# Binder variants against a bacterial YgiT-type zinc finger domain-containing protein

Target sequence: MCMYCKNSTTVNSTTTHVVNYKNCIIVIKNVPCLECDQCGEKYYTDEVAEHLELIVDMAKKLMQEIAVIDYPQVA

Starting minibinder: SPMLKRLIKRGIEIIMKIEKVKPSELIVKVREISPNVLEANLEFKGRKITLTVEEEVKGKYVYYDHYIDGELMLILFFRLN

Co-folded model of the target and the binder:
Amino acid sequence: MCMYCKNSTTVNSTTTHVVNYKNCIIVIKNVPCLECDQCGEKYYTDEVAEHLELIVDMAKKLMQEIAVIDYPQVA
Amino acid sequence: SPMLKRLIKRGIEIIMKIEKVKPSELIVKVREISPNVLEANLEFKGRKITLTVEEEVKGKYVYYDHYIDGELMLILFFRLN
């Protein structure tokens, strides 16, 4: 539901979701989203948001592995 | 590449979670297309998915591009030291 236009009519759309975490950029393409056909606001369903969180969490685990390899020898 | 092997495994796990696939329902074949490209062919519930992960180094950055059936879906890129 669009907060600004009160329009309940939405269309299925896609967007690119980008997350910055430390020195890694995570780019997730073609993410399904809902778009208000009046104002163009995009938002995720709960299921999609859960999938995005899963992908982001797995990428963070990869960063932990890379950080061990790339860690500067200051300690 | 050890990183490509880790990424292909993680990509398979993500696909299984999103598609709600149990390990017993999945047939996976992984092959090396080139030193910088791994391909996983997944079969489950009568469906087939090809996951490809490519590694590319550009200057101070390394990119890991994930393709699903030939379409670029996920990019991880890291700044090298």

Every structure and binding outcome here is a computed prediction, not a measurement.

## I18H and F78L

Do I18H and F78L affect binding? They seem to: predicted binding weakens relative to the start, which remains the current lead. The binder's Ile18, in its first helix, rests against target His51, while its Phe78, in the fifth strand, meets target Cys24 and Met63. Added polarity or a lost ring could be responsible, but the design cannot be placed reliably on the target.

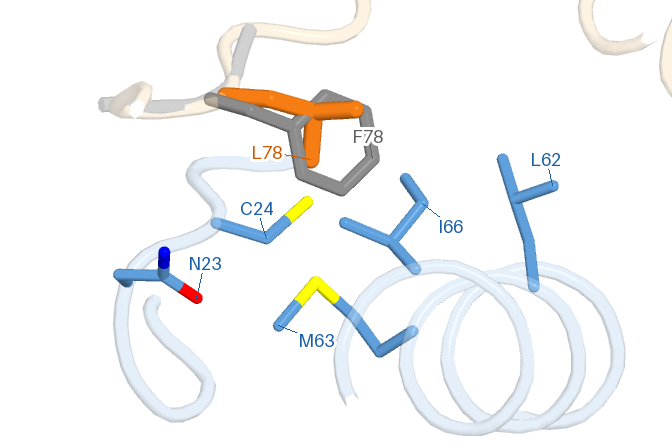
F78L overlaid on the earlier pose, with the old side chain gray, the new one orange, and target residues including Cys24 and Met63 blue. These views use one predicted model apiece and draw its polar contacts as dashes; the discussion ignores those that don't recur across predictions.

## F78H and N81H

What is the impact of F78H with N81H? Most likely negative, according to the prediction. The binder's loop residue Asn81 has no lasting target contact, so suspicion falls on placing a polar histidine beside the target's hydrophobic Cys24 and Met63.

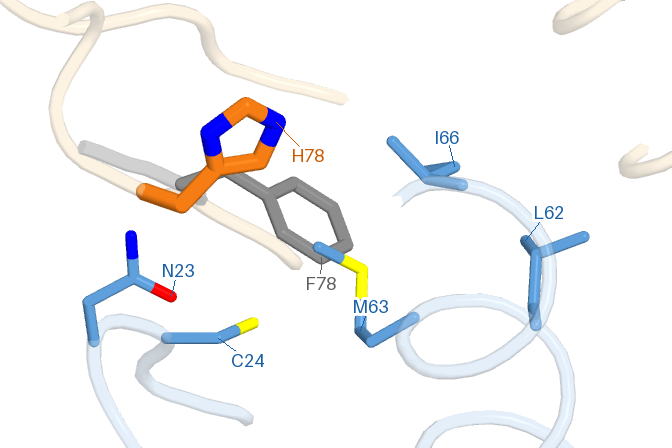
F78H beside target Cys24, Leu62 and Met63.

## K20Y and L76M

Does binding survive K20Y and L76M intact? Yes, predicted binding is about the same, and the current lead stays. In the binder's strand, Met76 keeps leucine's contact with target Ile26 and also reaches Ala59, suggesting room for a flexible hydrophobic chain. The binder's loop residue 20 stops grazing target Glu47, and its Met73 loses contact with target Asn30.

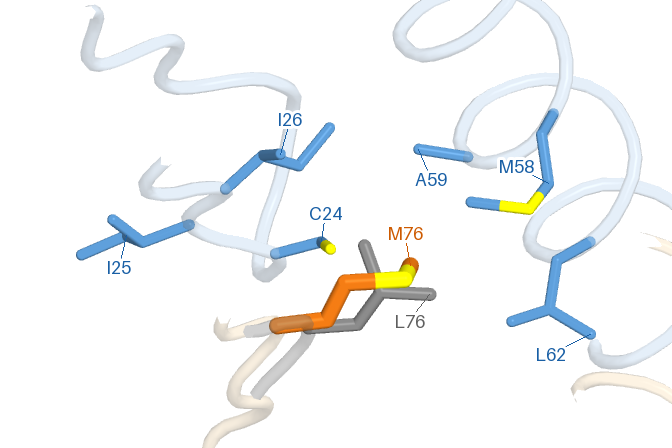
L76M with target Ile26, Ala59 and their neighbors.

## M73T and I75Y

What happens to affinity when M73T and I75Y are introduced? Predicted affinity falls. In the current lead, these strand residues form backbone hydrogen bonds with target Lys29 and Val27, respectively. New side chains could disturb that pairing indirectly, though the modelled complex is too uncertain to show how.

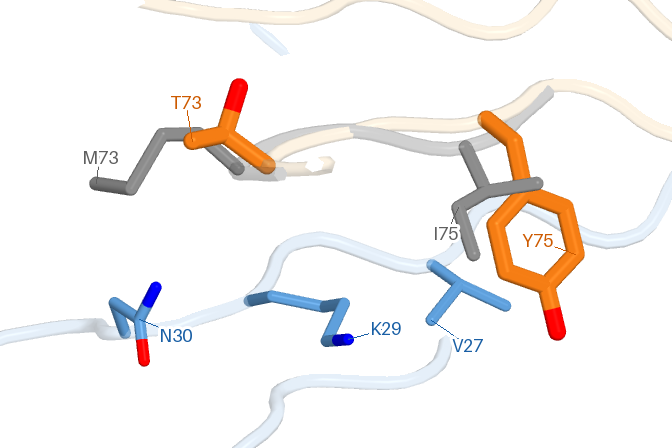
M73T and I75Y opposite target Val27, Lys29 and Asn30.

## R79Q

Is R79Q predicted to strengthen or weaken binding? Neither; it stays about the same, and the change is not kept. Arginine and glutamine at this strand position both bond to target Asn23 through the backbone, which probably makes the positive charge dispensable.

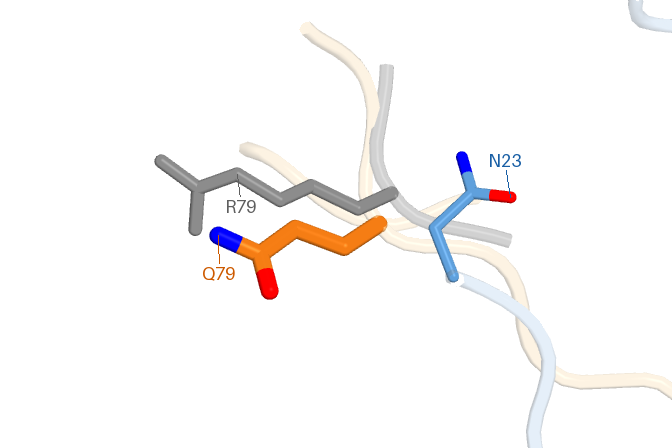
R79Q next to target Asn23.

## I14F and M73A

Do I14F and M73A alter binding? Apparently so: modelled binding weakens. The binder's helical Ile14 nestles against target Ile55 and Met58, where phenylalanine may be too bulky. Alanine also removes most of the binder side chain that touches target Asn30, so neither change can be singled out.

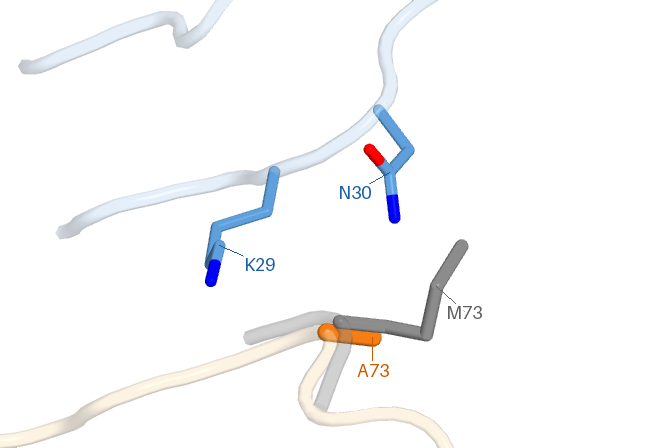
M73A overlaid on the earlier pose, near target Lys29 and Asn30.

## I14Y and I18Q

How would you describe the impact of I14Y with I18Q? The predicted effect is negative. The two helix isoleucines cover target His51, Ile55 and Met58. A large ring and a polar amide plausibly fit this surface less well, although no dependable arrangement emerges for the design.

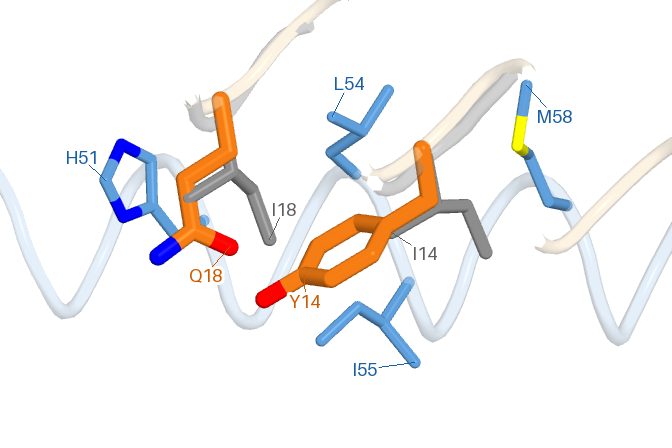
I14Y and I18Q overlaid on the earlier pose, facing target His51, Ile55 and Met58.

## I14Y

Does binding survive I14Y alone? No, it is predicted to weaken. Tyrosine is therefore costly even with the binder's Ile18 in place. Its ring probably needs more space than target Ile55 and Met58 leave.

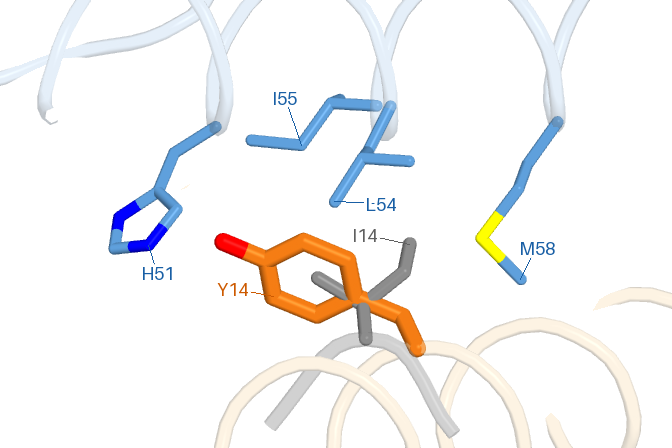
I14Y among target His51, Leu54, Ile55 and Met58.

## I14V and F78N

What happens to affinity with I14V and F78N? Computed affinity drops. Valine trims a carbon from the helix side chain facing target Ile55 and Met58, while asparagine replaces the strand's aromatic ring beside target Cys24 and Met63. The latter is the greater chemical shift, but this design cannot separate their effects.

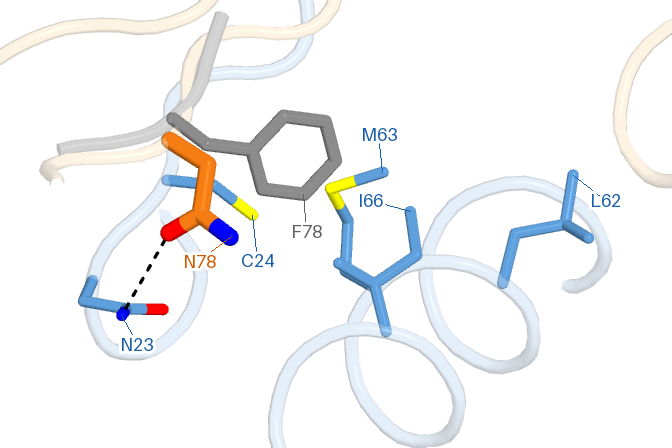
F78N near target Cys24, Met63 and Ile66.

## I14K and M73I

Are I14K and M73I expected to strengthen or weaken binding? They are predicted to weaken it. Lysine brings a charge to the nonpolar patch formed by target Ile55 and Met58, where shedding water is probably costly. Branched isoleucine in the strand opposite target Lys29 and Asn30 may also play a part.

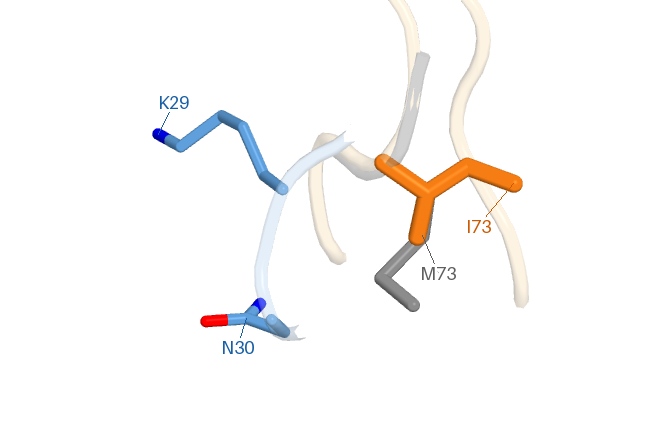
M73I overlaid on the earlier pose, near target Lys29 and Asn30.

## E13G and N81Y

Do E13G and N81Y affect binding? They don't appear to: the prediction is much the same, and the current lead stands. The binder's helical Glu13 only brushes target Met58, and glycine gives up that touch. Loop position 81 has no stable target partner before or after, so both sites look peripheral.

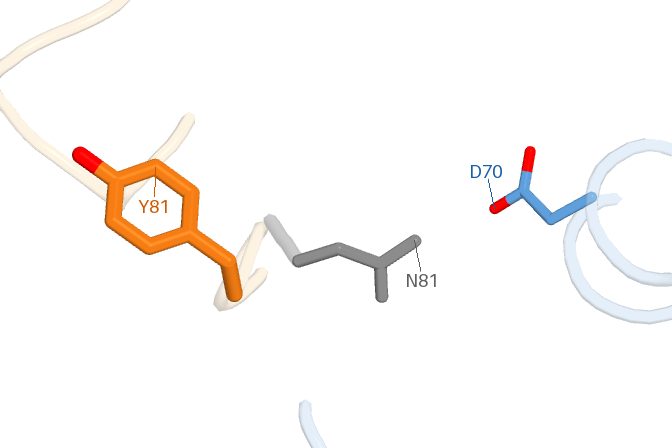
N81Y with target Asp70.

## I18Y

What impact does I18Y have on predicted binding? Negative, most likely. Isoleucine at this helix position lies against target His51, and a long aromatic replacement may crowd the helices. Where the tyrosine would settle is unclear.

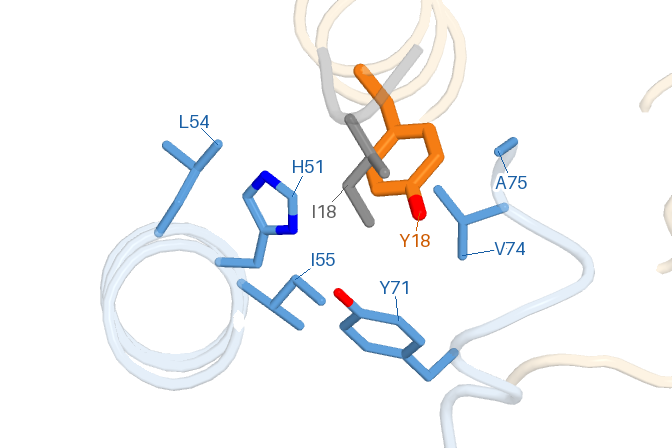
I18Y with target residues including His51, Leu54 and Ile55.

## F78S

Does binding come through F78S intact? No, it is predicted to weaken. Small, polar serine is unlikely to cover target Cys24 and Met63 as phenylalanine does. This isolated change agrees with the designs carrying leucine, histidine or asparagine here, pointing to a preference for a large nonpolar ring.

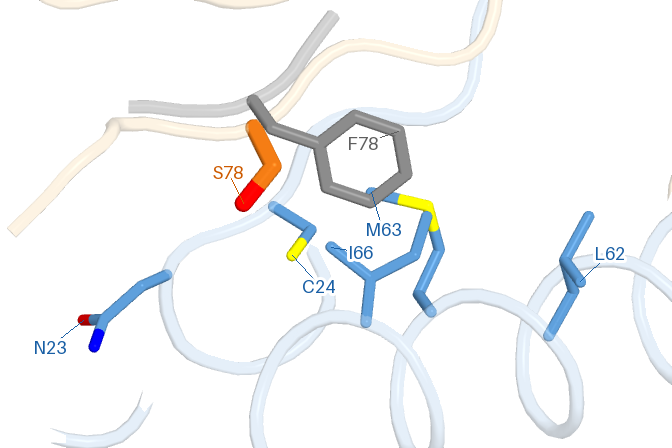
F78S facing target Cys24, Leu62 and Met63.

## E71V

What becomes of affinity with E71V? Modelled affinity holds steady, and the change is not carried forward. Valine at this strand position merely skims target Asn30, to which glutamate makes a hydrogen bond. The binder's Arg6 also trades its salt bridge with target Glu65 for contact with Ile69. Neither polar interaction appears essential.

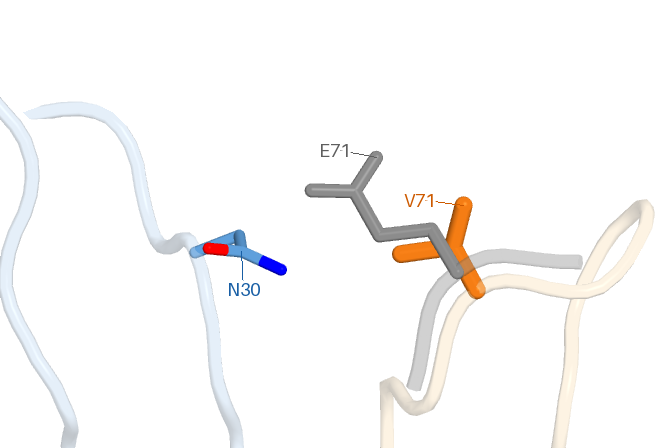
E71V beside target Asn30.

## K17Q and L76A

Do K17Q and L76A strengthen or weaken binding? They are predicted to weaken it. The binder's helical Lys17 leans on target Leu54, and its strand residue Leu76 on target Ile26. Since methionine is tolerated at position 76, alanine may simply be too short, though K17Q could contribute.

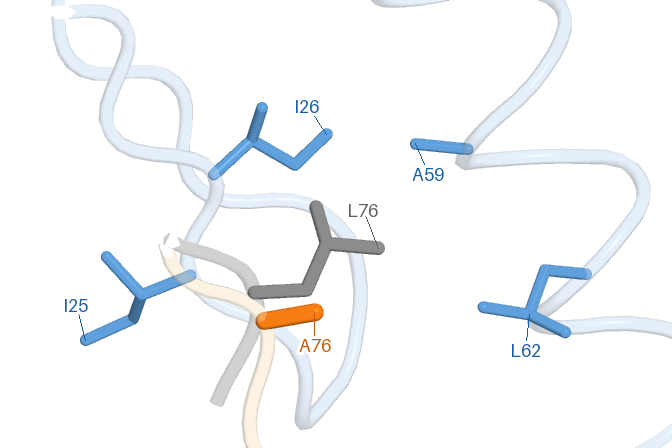
L76A overlaid on the earlier pose, near target Ile26 and Ala59.

## I14E

Does I14E affect how the binder holds the target? It seems to: predicted binding weakens. Glutamate puts a negative charge where isoleucine meets target Ile55 and Met58. Together with the lysine design, this suggests that neither charge suits the patch.

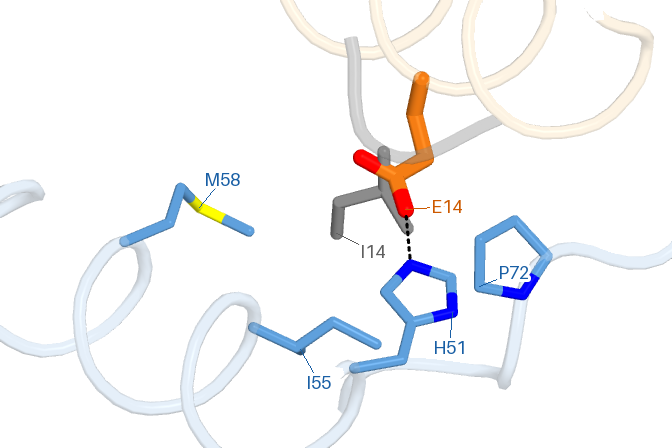
I14E near target His51, Ile55 and Met58.

## I14V and F77L

How would you describe the impact of I14V with F77L? Strongly positive in the prediction, and this design becomes the current lead. The binder's Val14 keeps its contact with target Met58 but leaves Ile55, which the binder's Ile18 now reaches. In the strand, Leu77 preserves phenylalanine's backbone hydrogen bond and side-chain contact with target Ile25.

The smaller residues may let helix and strand seat more comfortably. Neither change is tested alone, so the credit belongs to the pair, but the result makes F78N the likelier cause of the earlier loss with I14V.

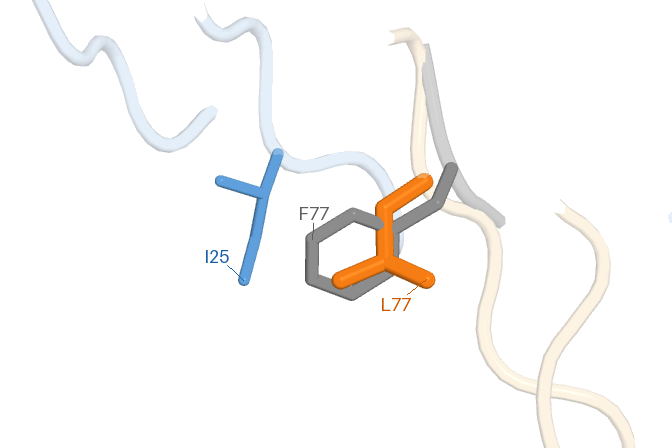
F77L against target Ile25.

## R10I and E71F

Does binding survive R10I and E71F intact? No, predicted binding is weaker than the current lead's, and both changes are dropped. The binder's helical Arg10 lies along target Met58 and Lys61 and forms a salt bridge with Glu65. Isoleucine touches target Met58 and Leu62 and removes a like charge near Lys61, but cannot make that bridge.

The binder's Phe71 also loses the hydrogen bond to target Asn30, and its Ile18 slips off target Ile55. Because E71V is tolerated in the starting design, losing arginine seems the likelier cause.

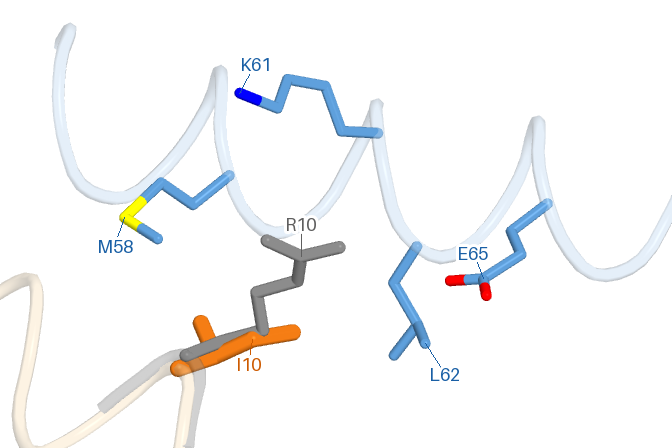
R10I among target Met58, Lys61, Leu62 and Glu65.

## L7V

What happens to affinity when L7V is introduced? Predicted affinity rises sharply, and the change is kept. Valine, like leucine at this helix position, touches target Leu62. Around it, the binder's Arg10 and Phe78 gain contact with Leu62, and its Met3 reaches target Ile69. Meanwhile, its Arg6 leaves Leu62 and its Leu76 leaves target Cys24. The shorter side chain may let its neighbors close in around the target helix.

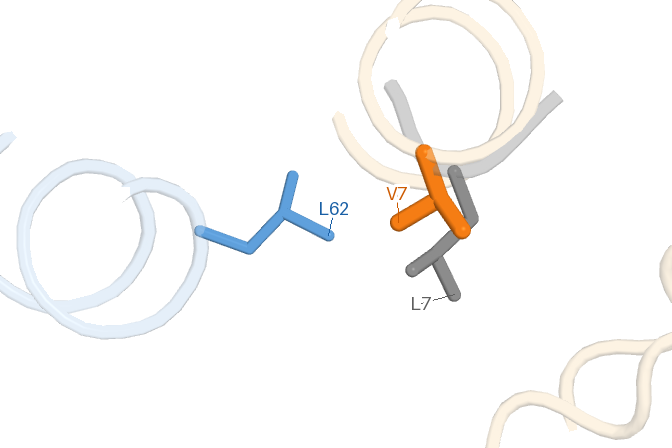
L7V beside target Leu62.

## What this target wants from a binder

The best design overall carries L7V, I14V and F77L, and is predicted to bind far better than the start.

Final sequence: SPMLKRVIKRGIEVIMKIEKVKPSELIVKVREISPNVLEANLEFKGRKITLTVEEEVKGKYVYYDHYIDGELMLILLFRLN

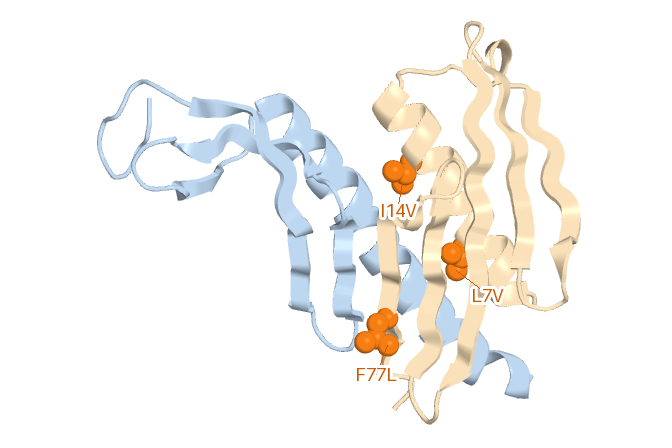
The whole final complex, with the target pale blue, the binder pale orange, and the L7V, I14V and F77L side chains as orange spheres.

The predictions favor a binder strand whose positions 73, 75, 77 and 79 pair through the backbone with target Lys29, Val27, Ile25 and Asn23. Between them, nonpolar side chains span the target's strand and helix: Leu74, leucine or methionine at 76, and Phe78. Every design replacing that phenylalanine fares worse, whereas leucine suits position 77 alongside Val14.

On the binder's helix, the predictions favor compact hydrophobic residues: valine at 7 against target Leu62, valine at 14 against Met58, and isoleucine at 18 against His51 and Ile55. The binder's Arg10, with its bridge to target Glu65, looks worth keeping. They disfavor rings or charges at 14, bulky or polar residues at 18, and possibly a very short side chain at 76. Binder positions 13, 20, 79 and 81 appear more forgiving.